Redesigning a minibinder against a DUF3024 protein

The target is a DUF3024 domain-containing protein from Saccharospirillaceae: MRNQISKPNSTVPTDFERRQIDRQVQNFLLNVVPVNYRGPGEVRFSAEQWTVELFEVQAHPVHRQRGVRLPLALLRSDGRGQPWQLFFRGEQGHWREYPVTDKQPFLRLEAALAEIESDKYRVFW

The starting binder is an 88-residue helical protein: MSVLEQIRELLKEMQEAKGKGDKEGMREKVEAAVKLAKENPEEFSNDKVKGSLSVVKSKVLEGSEELTLGDYLRVMAFLDAVIEEEKQ

The site spans target strands carrying E56, Q58, A59, V68 and F88 to G90, along with loop residues including H60 to R64, E91 and R122 to W125. The binder meets it mainly with helix 4, joined by Q15 in helix 1, the start of helix 3 and nearby loops. All structures and binding outcomes here come from a prediction model, not from measurements. Each design is built on and compared with the working design, the best so far, and substitutions always refer to the binder.

The first design is K48->F/F78->L/A81->L, and predicted binding is stronger. In helix 3, F48 gives up lysine's hydrogen bond to target Q58 but lies against A59, P61 and R64. In helix 4, L78 keeps target P61 and loses Q58, while L81 reaches beyond P61 to H60 and V68. Fuller nonpolar packing around the target's proline is a plausible reason, though no single substitution can be credited. This becomes the working design.

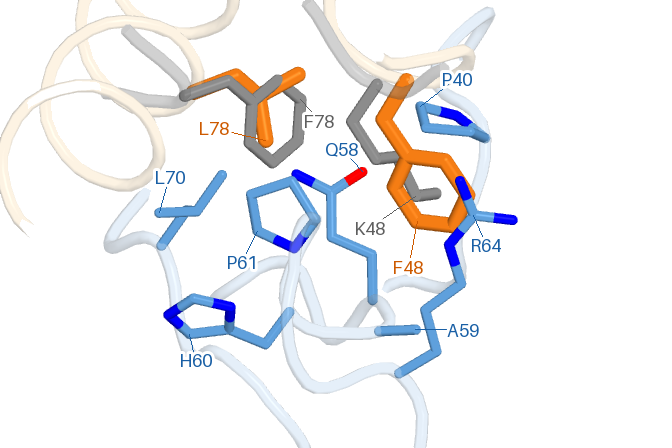
K48->F and F78->L near target Q58, A59, P61 and R64, with old side chains gray, new ones orange and target residues blue. Each close-up shows one of several predicted models, with close polar atoms joined by dashes; the description keeps to bonds found in a majority of the models.

With Q15->A/F48->L/L73->Q, predicted binding is essentially unchanged. A15 loses the hydrogen bond to target E91, and Q73 trades E91 contact for a hydrogen bond to the target's G90 backbone. L48 touches the same residues as phenylalanine, suggesting that an aromatic ring is optional there. The working design stays.

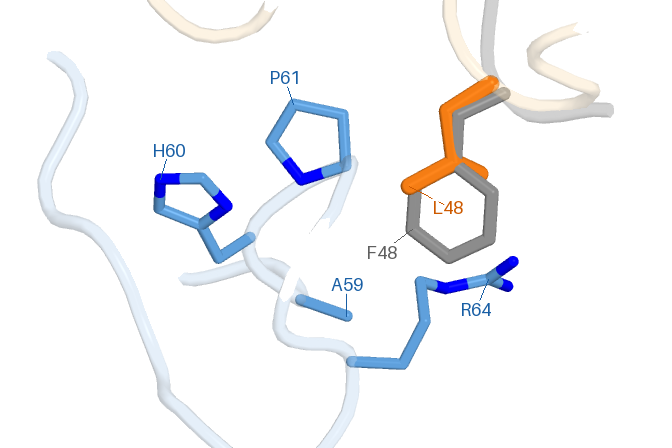
F48->L beside target A59, H60, P61 and R64.

L69->F/L73->Q/E85->A scores below the working design. F69, at the start of helix 4, loses leucine's contact with target F88 and a backbone hydrogen bond to R122, while Q73 behaves as before. Near the helix's other end, A85 retains target V62 but loses H60 and H63, including the hydrogen bond to H63. Either set of losses could be responsible.

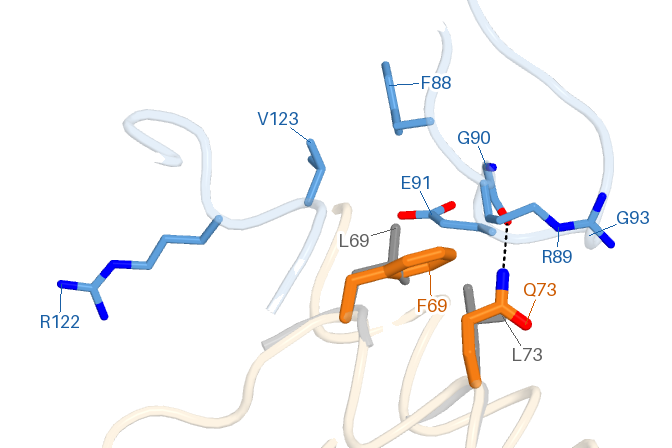
L69->F and L73->Q near target F88, R89, G90, E91 and V123.

For L69->R/L78->A/L81->N, the predicted effect is strongly negative, and the model cannot place the binder with confidence. All three leucines had packed against the target, L69 around F88 and V123, and the others at P61. Making them charged, small or polar probably removes too much nonpolar surface at once.

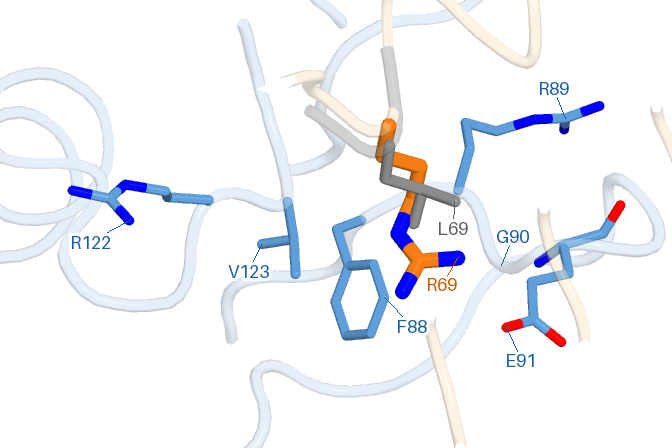
L69->R near target F88, E91, R122 and V123.

Q15->H/T68->Y/G70->L is predicted to destabilize the complex. H15 still touches target E91 but has no hydrogen bond to it. In the loop before helix 4, Y68 gains contact with target R122 and loses threonine's hydrogen bond to the W125 backbone. L70 rests on W125, which glycine only grazed. The added bulk apparently does not make up for the lost hydrogen bonds.

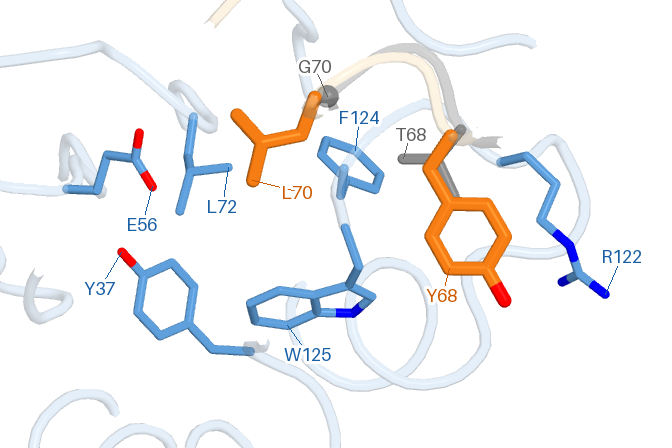
T68->Y and G70->L near target R122, F124 and W125.

The single substitution E66->M leaves predicted binding about where it was. Methionine in this binder loop still lies against target R122 but cannot form glutamate's salt bridge. That charge pair seems to contribute little, as is common for exposed ones, and the working design keeps E66.

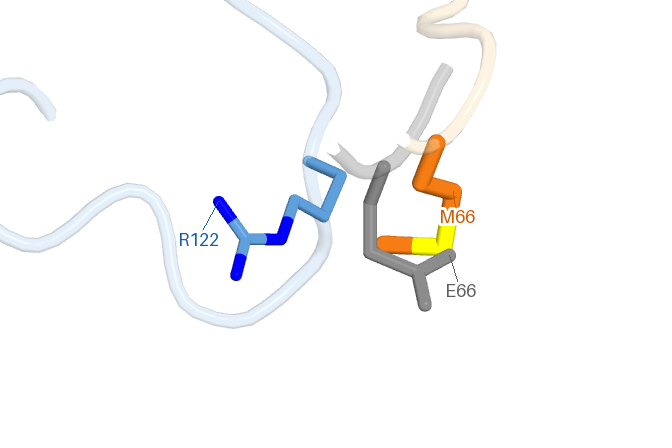
E66->M beside target R122.

L69->A also scores level with the working design. Alanine keeps only target V123, giving up F88, G90, E91 and the backbone hydrogen bond to R122. The contacts do not explain this tolerance, but it suggests that the earlier declines involving position 69 were not simply due to losing leucine. L69 is retained.

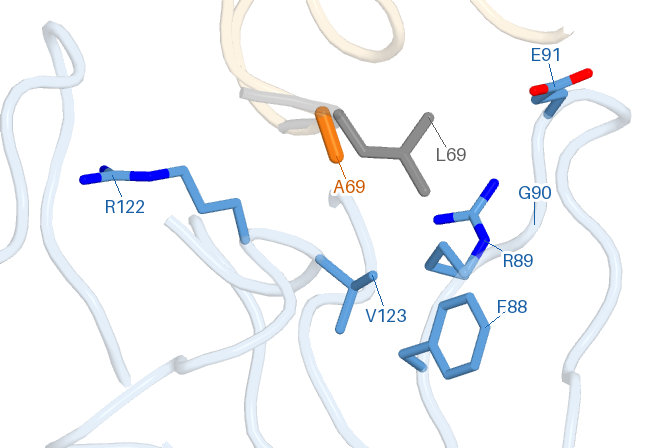
L69->A near target F88, G90, E91, R122 and V123.

Next comes E66->F/L81->W/E85->K, which scores far below the working design and yields no reliable binding pose. Tryptophan may be too large for leucine's place among target H60, P61 and V68, and lysine reverses the charge beside H63. Phenylalanine also removes the salt bridge to R122, although that loss was tolerated with methionine.

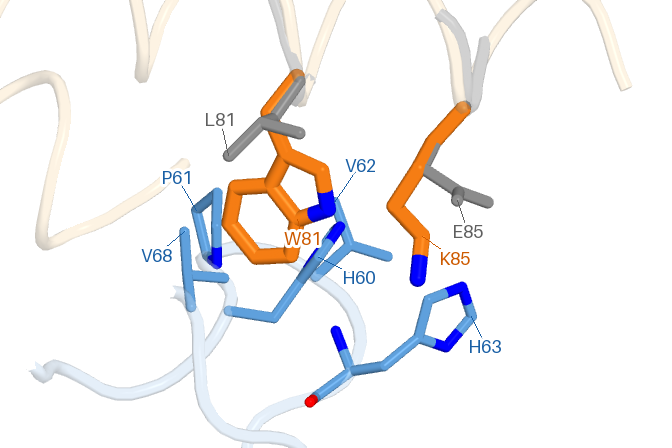
L81->W and E85->K laid onto the working design's pose, near target H60, P61, V62, H63 and V68.

With L81->R alone, predicted binding is sharply reduced, and again the model settles on no trustworthy arrangement. One substitution is enough here to undo the modelled interface. The likely reason is that a long, charged side chain suits the largely nonpolar patch of target H60, P61 and V68 much less well than leucine.

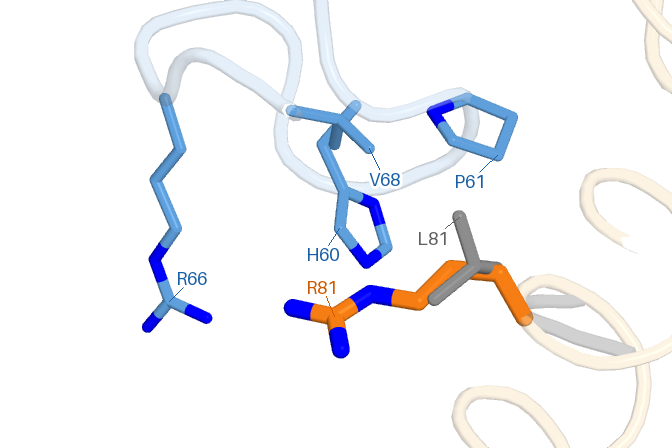
L81->R laid onto the working design's pose, near target H60, P61, R66 and V68.

V82->E/E85->L has a large negative predicted effect, leaving the binder's position uncertain. V82 had packed against target P61, so glutamate brings a charge to a nonpolar contact. Leucine at 85, meanwhile, cannot make a side-chain hydrogen bond to target H63. The two effects cannot be separated.

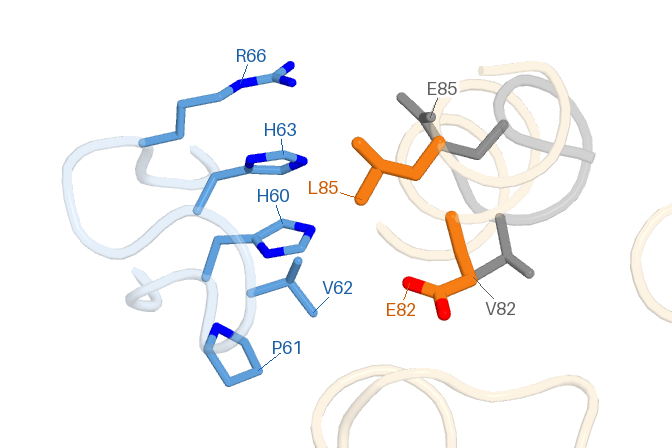
V82->E and E85->L near target H60, P61, V62 and H63.

Predicted binding is much weaker for E66->Q/L81->V. Q66 loses the salt bridge and hardly reaches target R122. The shorter V81 keeps target H60 and P61 but misses V68, and the binder's E85 no longer packs against H63. Since E66->M was neutral, valine is the likelier cause, which suggests that position 81 needs reach as well as hydrophobicity.

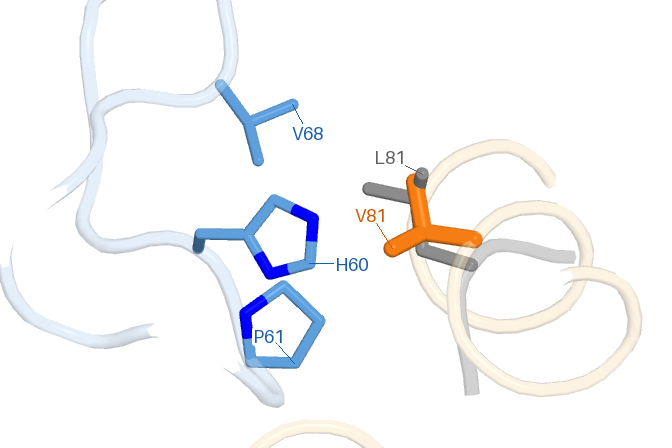
L81->V beside target H60, P61 and V68.

D47->E/V75->A makes no appreciable difference to predicted binding. D47 in helix 3 only brushes target R64 in the working design, and glutamate finds no lasting partner. Neither valine nor alanine at 75 holds a contact with the target, so there is little to gain or lose. Neither substitution is kept.

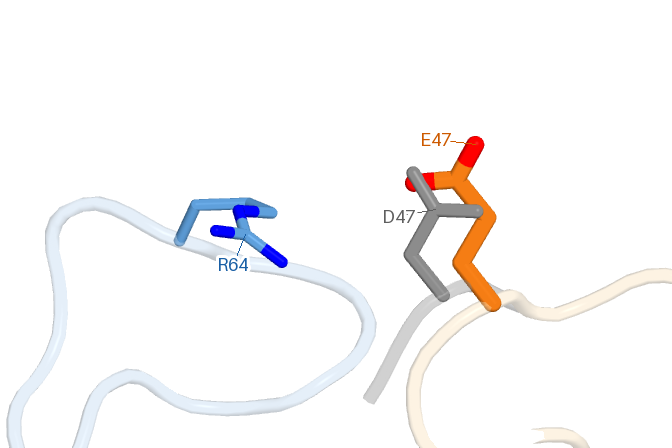
D47->E near target R64.

L73->K/E85->D is predicted to stabilize the complex. K73 replaces leucine's packing on target R89 and E91 with a hydrogen bond to the R89 backbone. The shorter D85 loses target H60 but keeps V62, H63 and the hydrogen bond to H63, and the binder's A77 now touches target L70. Lysine may suit the polar surroundings, and aspartate may hold the histidine with less flexibility, but their contributions are not isolated. Both enter the working design.

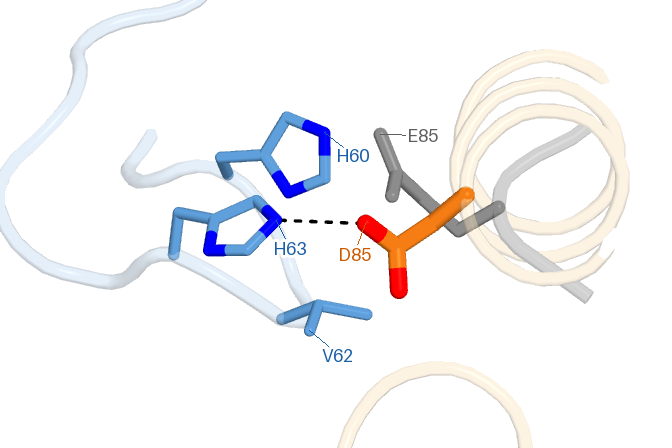
E85->D beside target H60, V62 and H63.

With G70->P, predicted binding is improved. Glycine made only glancing contact with target W125, whereas proline nestles against V123, F124 and W125. Proline fits well in the first turn of a helix, so it may stiffen the start of helix 4 while filling this hydrophobic spot. Leucine, tried earlier alongside other substitutions, reached only W125. P70 is carried forward.

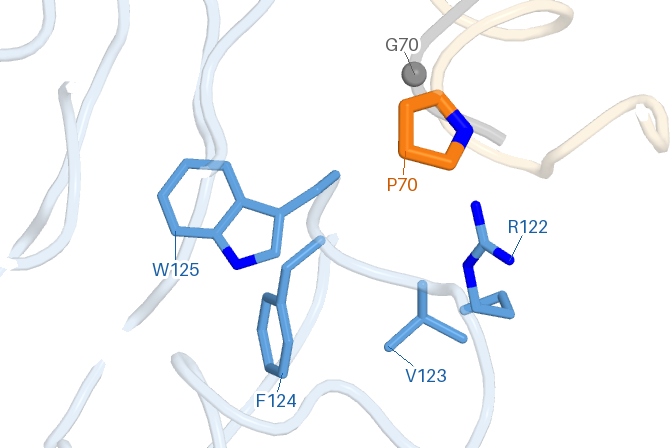
G70->P near target R122, V123, F124 and W125.

For E66->P, the predicted effect is neutral. In the current working design, E66 no longer has a steady partner on the target, and proline gains none. Any stiffening of this loop brings no visible benefit, so glutamate remains.

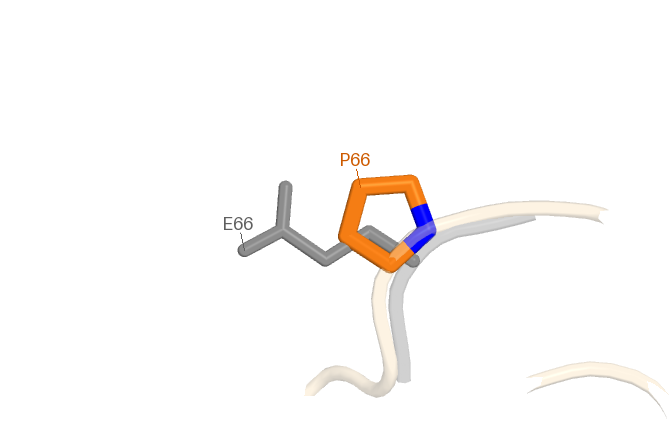
E66->P, with no target residue close enough to be drawn.

D47->Y/E65->K/L78->F scores about the same as the working design and is not adopted. Positions 47 and 65 make no persistent target contact before or after. F78 restores the starting residue and its contact with target Q58 while keeping P61. This hints that F78->L was not the main source of the first design's gain.

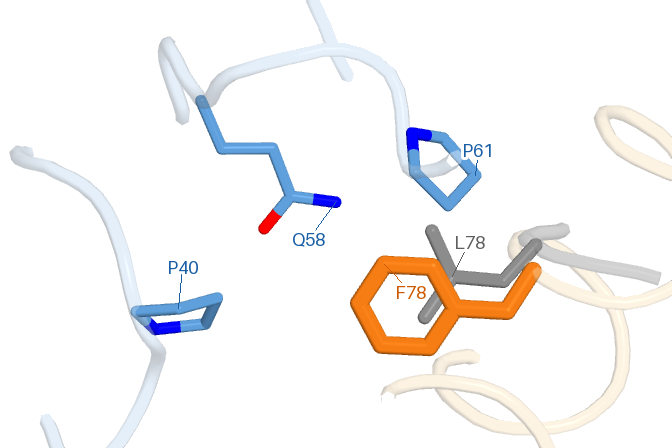
L78->F near target P40, Q58 and P61.

The best design overall carries K48->F/G70->P/L73->K/F78->L/A81->L/E85->D. Its predicted binding is far stronger than that of the starting binder, and its interface is modelled with confidence.

Its sequence is: MSVLEQIRELLKEMQEAKGKGDKEGMREKVEAAVKLAKENPEEFSNDFVKGSLSVVKSKVLEGSEELTLPDYKRVMALLDLVIEDEKQ

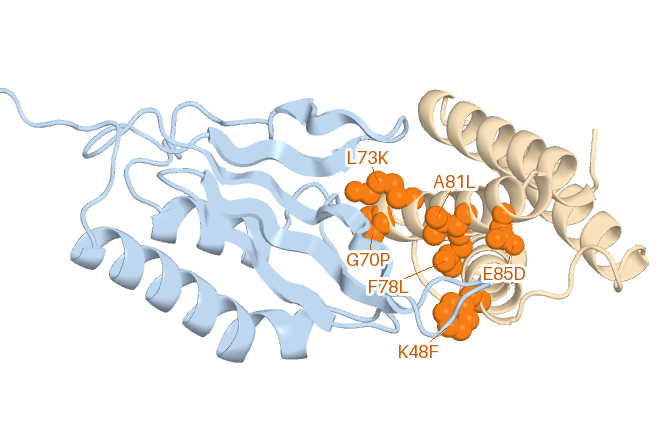
The final complex, with the target pale blue, the binder pale orange and side chains that differ from the start as orange spheres.

The predictions favor a binder that surrounds target P61 with nonpolar side chains, here at 48, 78, 81 and 82. Position 81 looks the most demanding. Leucine spans target H60, P61 and V68, arginine alone is very damaging, and designs containing valine, asparagine or tryptophan there all score far lower. Positions 48 and 78 appear to accept either leucine or phenylalanine. At 85, the predictions favor an acidic residue that hydrogen bonds to target H63, as every design with alanine, leucine or lysine there scores lower, though always with other substitutions present.

At the other end of helix 4, the predictions favor proline at 70 against target V123, F124 and W125. The best design also has lysine at 73 bonding to the target's R89 backbone, and keeps the untested salt bridge from binder R74 to target E56. Position 69 tolerates alanine, and changes at 47, 65, 66 and 75 offer little. The main things to avoid are charge in the nonpolar cluster around target P61, a side chain too short or too bulky at 81, and loss of the hydrogen bond to target H63.